# Mutating a nanobody against a bacterial RNA-binding protein

Target, a bacterial RNA-binding protein: MTTTFAVRGDYIQLDQLLKAANLVSSGGEAHAAVEAGLVKVDGRPESRKRAKLRVGQKVHFNGEDVLLVAEG

Starting nanobody, numbered sequentially: DVQLVESGGGLVQPGGSLRLSCAASGFTFNKYVFGWFRQAPGKEREFIGSIIASSGIAFYAVSEKGRFTISRDNSKNTLYLQMNSLRPEDTAVYYCAADEAGTGKDYKYWGQGTLVTVSS

This is the structural model for those sequences.
């Protein structure tokens, strides 16, 4: 399933995105997910917990896709 | 060399509970991430949730929160799916899957599935 997430500024950090999109319940869970290799950005594994993500990028986590879009 | 075998499926009434098991063999179990999936007739395969074997931290699809619990027992190389408050729309074949932690690969290994039927 693919959902959208609106980025308010220049970027959002990956760990913050995972929390804000309700894919994890805490920063610790976000970091565990990244370390375990569960998170892809634009189809490639992302190992940086605080990677900067921008409009147009797609995050895949546990069968969920999140497309980053501009705020309205 | 690696195998996943689901068990515990069957017929259950609406509102009932069922625990599925997934036995893993040929694995260094605690180096893996495991997932649970299901596929209802005529539908695409649906992600339920995952668990990091080493830590026991589980993640759930947004749509499945509150009724299903994923756990594991490292001493038995087994993961579990506890399903509560079952509904007819939970009728599906349930699969477990595995991928080595830290690799970022899609789930590489899959079990054969176990059928869960929820009906009066």
């Amino acid at each position: 399933m693919t959902t959208t997430f609106a980025v308010r500024g220049d970027y959002i950090q990956l760990d913050q995105l995972l929390k804000a999109a309700n894919l994890v319940s805490s920063g610790g869970e976000a970091h565990a997910a990244v370390e375990a290799g569960l998170v892809k950005v634009d189809g490639r594994p992302e190992s940086r917990k605080r990677a900067k993500l921008r409009v147009g990028q797609k995050v895949h986590f546990n069968g969920e896709d999140v497309l980053l879009v501009a705020e309205g | 060399d690696v195998q996943l075998v689901e068990s515990g499926g069957g017929l259950v009434q609406p509102g009932g509970s069922l625990r599925l098991s997934c036995a893993a063999s040929g694995f260094t179990f605690n180096k893996y991430v495991f997932g649970w999936f299901r596929q209802a007739p005529g539908k695409e395969r649906e992600f339920i949730g995952s668990i990091i074997a080493s830590s026991g931290i589980a993640f759930y699809a947004v749509s499945e929160k509150g009724r299903f619990t994923i756990s594991r027992d490292n001493s038995k190389n087994t993961l579990y799916l506890q399903m509560n408050s079952l509904r007819p729309e939970d009728t599906a074949v349930y699969y477990c899957a595995a991928d080595e932690a830290g690799t970022g690969k899609d789930y590489k290994y899959w079990g054969q599935g176990t059928l869960v039927t929820v009906s009066s």

All structures and binding effects here are computed, not measured, and may be mistaken.

## Trial 1: D106E

In the binder's CDR3 loop, D106 forms a salt bridge with target K40. What does a longer acid do?

Result: Computed binding holds level, so the starting design remains the baseline, the best so far. E106 keeps the bridge and rests against K40, suggesting that either length serves.

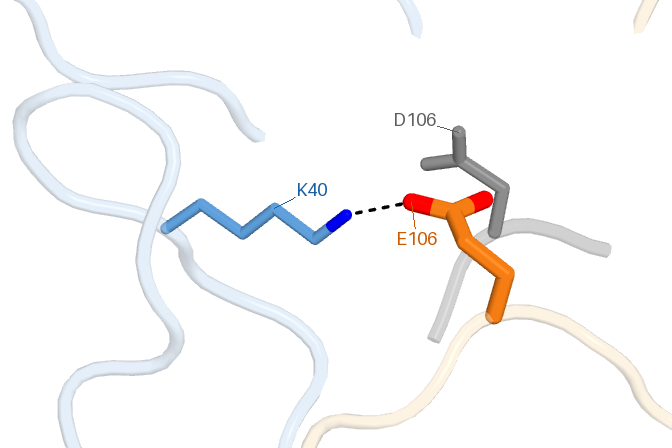
D106E beside target K40, with the old side chain gray, the new one orange and the target blue. Dashes in these pictures mark polar contacts in a single prediction; a bond that most other predictions lack is treated as absent in the text.

## Trial 2: S50N/K108R

Binder S50, in CDR2, hydrogen-bonds to target N62, while K108 in CDR3 has no lasting contact. Do these conservative mutations matter?

Result: Computed binding goes up, and both join the baseline. N50 also bonds to N62, and R108 stays free of the target. The amide may offer better geometry, though neither mutation is tested alone.

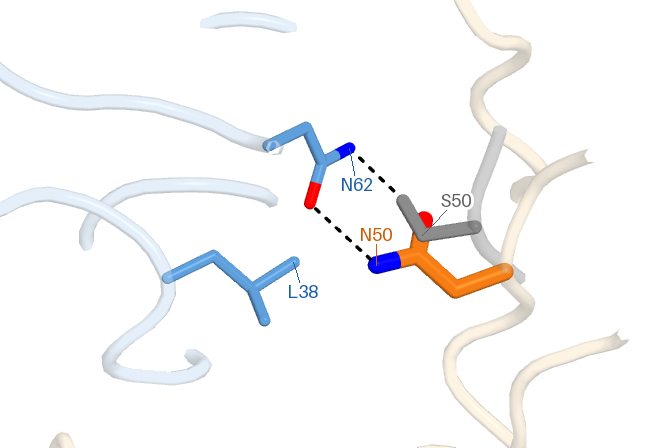
S50N with target L38 and N62.

## Trial 3: F29L/A101Y

Binder F29, in CDR1, makes no stable contact, and A101 in CDR3 grazes target A36. What follows from removing one ring and adding another?

Result: The pair is expected to help and is carried forward. Y101 lies against the target helix at E35 and A36, while L29 remains unengaged. The added surface contact is the likelier cause.

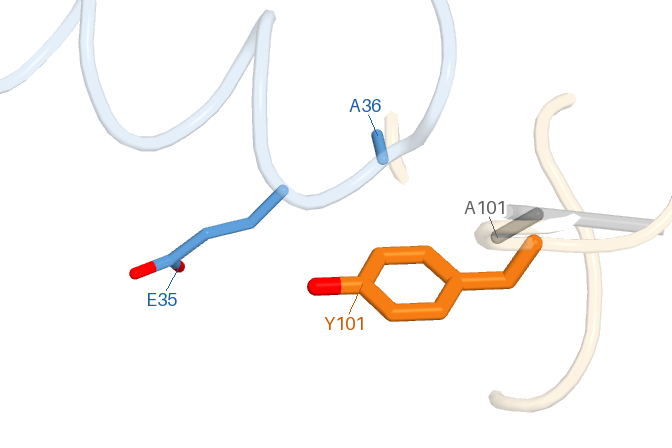
A101Y with target E35 and A36.

## Trial 4: D99Q

Binder D99, in CDR3, only brushes target L38. How does a neutral amide compare?

Result: Computed binding goes up, so Q99 enters the baseline. It touches L38 just as lightly, leaving the gain unexplained by contacts.

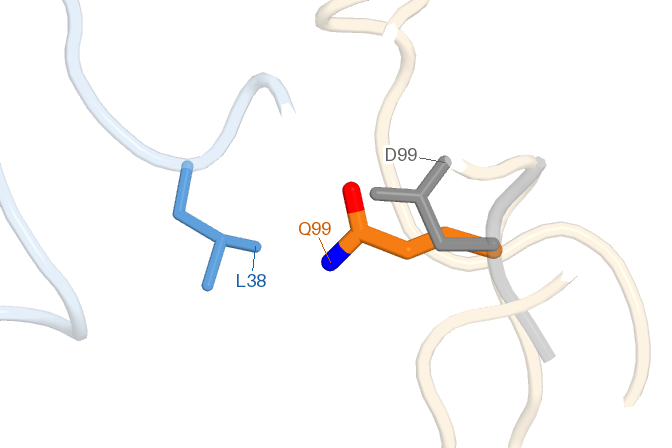
D99Q with target L38.

## Trial 5: Y101P/G102K

Binder Y101 covers target E35 and A36, and binder G102 shares a backbone hydrogen bond with A36. How do proline and lysine fare?

Result: Computed binding goes down sharply. P101 hardly reaches A36, although K102 keeps the bond and meets E35 and A36. Binder I52 gains contact with target L38, and the binder's G104 backbone bonds to target K40. Losing the ring, or stiffening the loop, probably outweighs these additions.

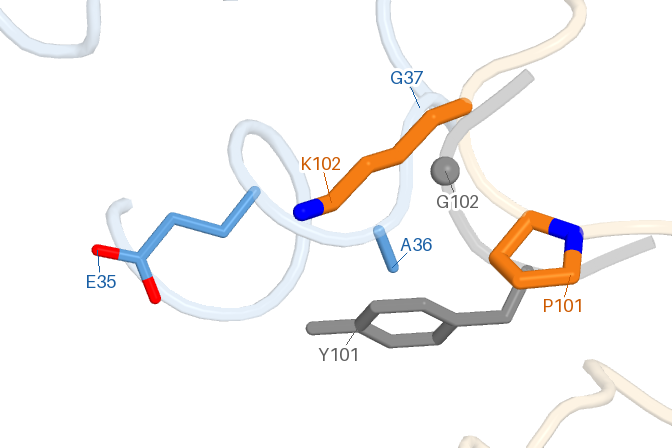
Y101P/G102K with target E35, A36 and G37.

## Trial 6: F59L/Y101N

Binder F59, in CDR2, nestles among target V24, E29, A33, L38 and F61, while binder Y101 meets E35 and A36. What if both become smaller?

Result: The change is expected to hurt. L59 loses V24 and L38, and N101 loses E35, though binder I52 picks up L38. Smaller side chains seem to cover this largely nonpolar surface less well.

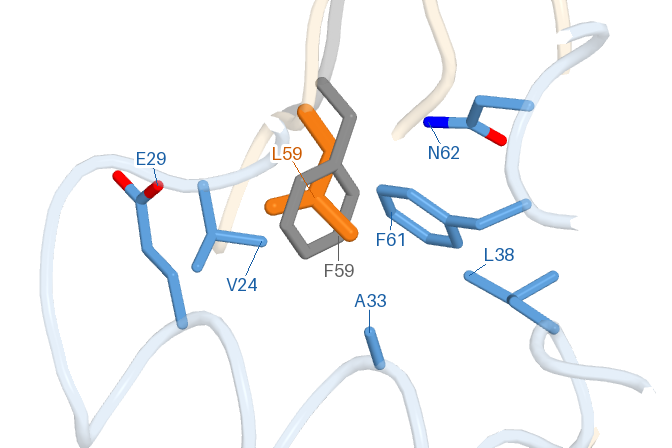
F59L with target V24, E29, A33, L38, F61 and N62.

## Trial 7: G102S

Binder G102 bonds to target A36, backbone to backbone. Does adding a small side chain matter?

Result: Computed binding barely moves, and glycine stays. S102 preserves the bond, which needs no particular side chain.

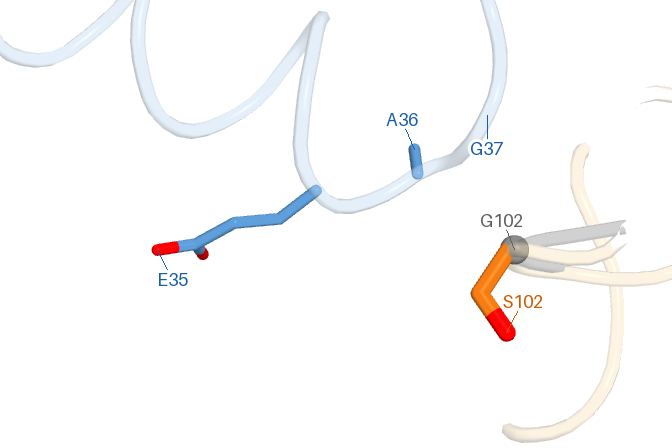
G102S with target E35, A36 and G37.

## Trial 8: N50S/Y101A

Binder N50 bonds to target N62, and binder Y101 leans on target E35 and A36. What happens when both revert?

Result: The reversal is expected to hurt greatly. S50 now only skims L38 and N62, and A101 skims A36, though binder I52 gains L38. Losing both the bond and the ring is a plausible cause.

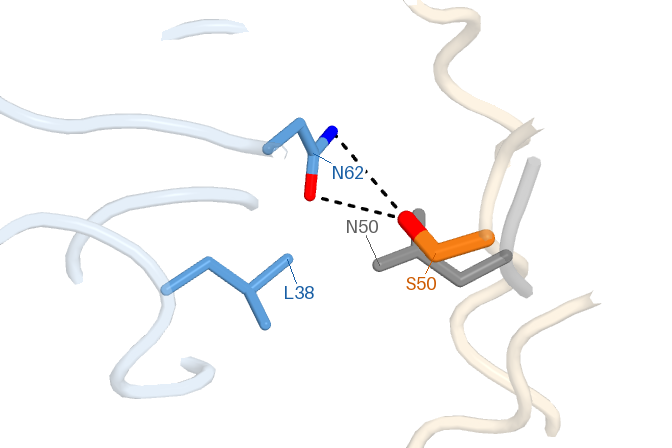
N50S with target L38 and N62.

## Trial 9: V33W/F59K

Binder V33, in CDR1, touches target L38, and binder F59 fills the patch around target V24, L38 and F61. What do bulk and charge do here?

Result: Computed binding goes down steeply, with no reliable placement of the binder. Tryptophan may crowd the interface, or lysine may bury an unpaired charge.

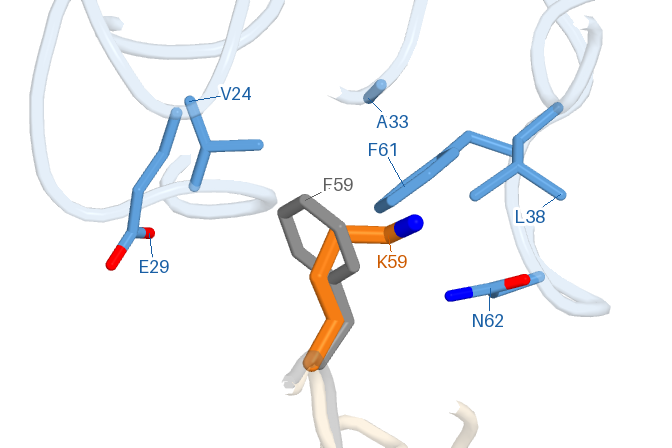
F59K laid onto the earlier design's pose, with target V24, E29, A33, L38, F61 and N62.

## Trial 10: N50G/T103Y

Binder N50 bonds to target N62, while T103 in CDR3 grazes target P45. What comes of shrinking one and enlarging the other?

Result: Together they are expected to hurt badly. The modelled arrangement is too uncertain to read contacts from, but glycine cannot supply a side-chain bond, which may contribute.

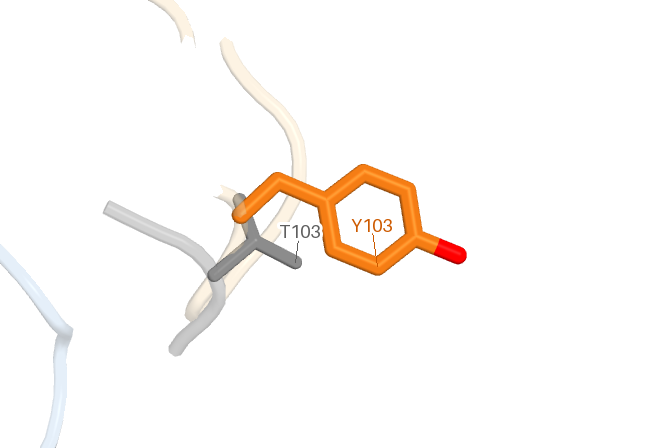
T103Y laid onto the earlier design's pose, with no target residue close enough to draw.

## Trial 11: N50I/F59Y

Binder N50 has a polar partner in target N62, whereas binder F59 sits on the mostly nonpolar patch. What if the first loses polarity and the second gains it?

Result: Computed binding goes far down. I50 trades the N62 bond for contact with target L38. Y59 bonds to the target backbone at E29 and A33 but loses V24. Binder I52 also reaches L38, and the binder's Y60 backbone bonds to N62. The new bonds may not repay the cost of stripping water from polar groups.

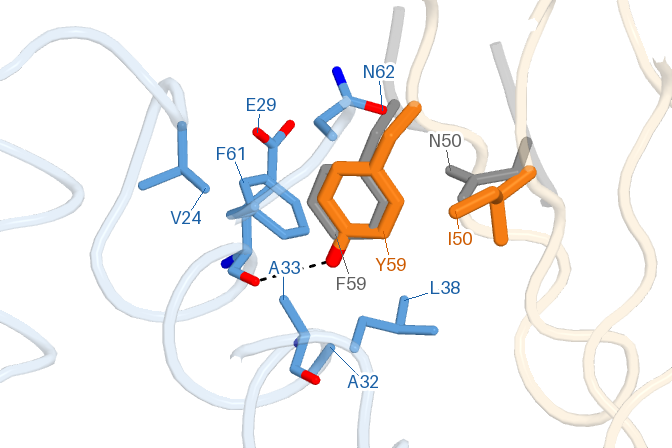
N50I/F59Y with target V24, E29, A32, A33, L38, F61 and N62.

## Trial 12: I57L

Binder I57, in CDR2, lightly touches target E29 and A32. Does moving its branch point matter?

Result: Little change is expected, and I57 stays. L57 settles against E29, apparently a peripheral contact of little value.

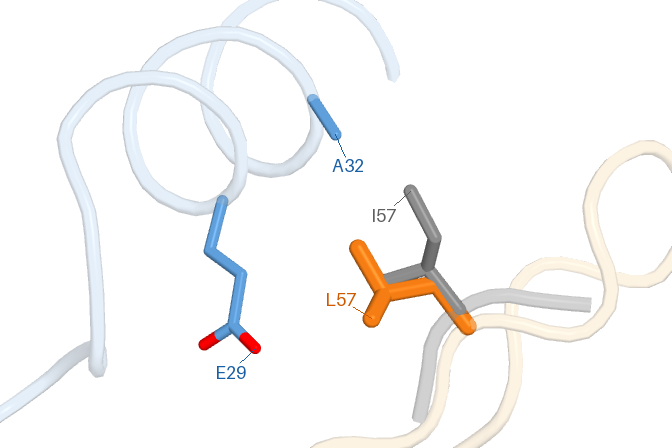
I57L with target E29 and A32.

## Trial 13: V33M/G104W

Binder V33 rests on target L38, and G104 in CDR3 skims target G37, K40 and P45. How do larger residues fare?

Result: Computed binding goes down despite a wider interface. M33 adds target A36. W104 presses on target G37, K40, P45, E46 and S47 and bonds to the V39 backbone. These contacts do not explain the loss, though crowding or loop strain might.

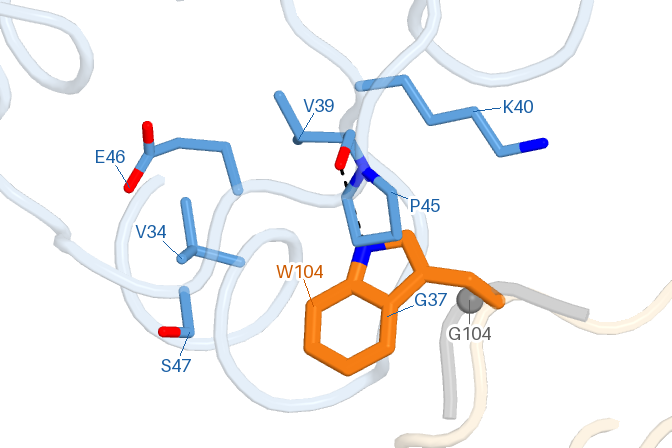
G104W with target V34, G37, V39, K40, P45, E46 and S47.

## Trial 14: Y101V

Binder Y101 spans target E35 and A36. What does a compact hydrophobic residue do instead?

Result: Valine is expected to hurt. It scarcely meets A36, although binder I52 gains target L38. This lone mutation shows that tyrosine contributes in the predictions, probably through its reach and flat face.

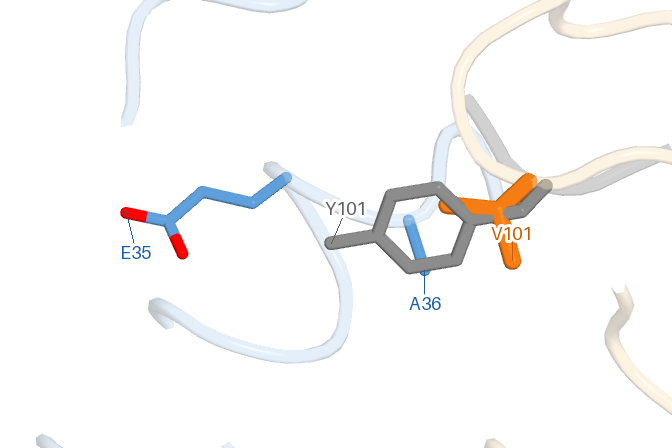
Y101V with target E35 and A36.

## Trial 15: V33M/I52M

Binder V33 contacts target L38, and I52 in CDR2 contacts target A32 and A36. What if both become flexible methionines?

Result: Computed binding goes down heavily, and no dependable pose emerges. Compact, branched side chains may fit better, but neither mutation can be blamed alone.

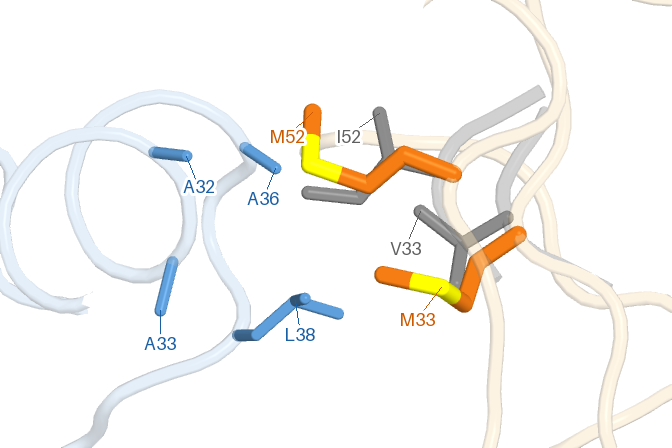
V33M/I52M with target A32, A33, A36 and L38.

## Trial 16: E100H

Binder E100, in CDR3, makes glancing contact with target A36. Does replacing its acid with histidine matter?

Result: Computed binding is essentially unchanged, and E100 stays. H100 touches A36 just as faintly, which suggests a minor role.

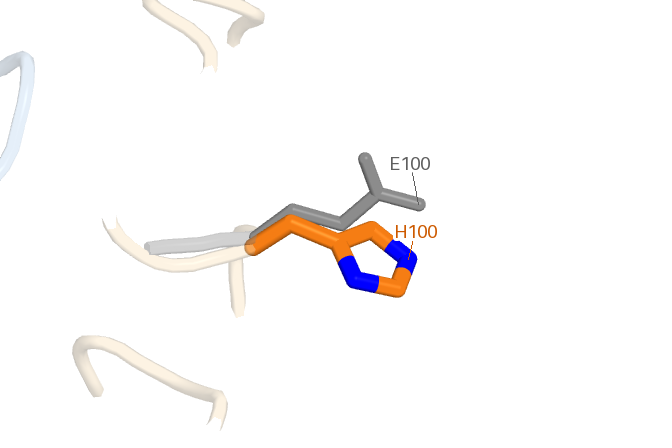
E100H, with no target residue close enough to draw.

## What the target wants

The best design carries F29L/S50N/D99Q/A101Y/K108R, and its computed binding is far above that of the start.

Final sequence: DVQLVESGGGLVQPGGSLRLSCAASGFTLNKYVFGWFRQAPGKEREFIGNIIASSGIAFYAVSEKGRFTISRDNSKNTLYLQMNSLRPEDTAVYYCAAQEYGTGKDYRYWGQGTLVTVSS

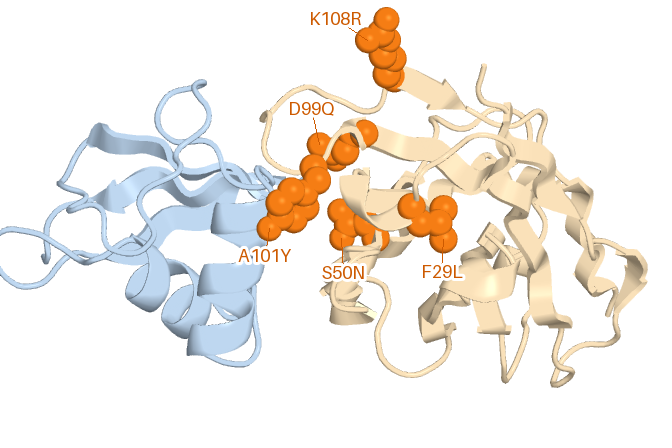
The final complex, with the target pale blue, the binder pale orange and side chains that differ from the start as orange spheres.

The predictions favor a binder that covers the target helix from E29 to A36 and the nonpolar surface beside it. They favor phenylalanine at binder position 59, against target V24, E29, A33, L38 and F61, and tyrosine at 101, over target E35 and A36. Compact, branched V33 and I52 on the binder complete this packing.

For polar contacts, they favor binder N50 bonding to target N62, and glycine or serine at 102 offering its backbone to target A36. Framework residues F47 and V62 rest on target N62 and E64, respectively. Glutamine is preferred to aspartate at binder position 99, for unclear reasons.

The predictions argue against shrinking Y101. They also disfavor replacing binder F59 or N50, enlarging V33 or G104, and putting methionine at 52, although that evidence comes only from paired mutations. Extra contacts alone are no assurance that computed binding goes up.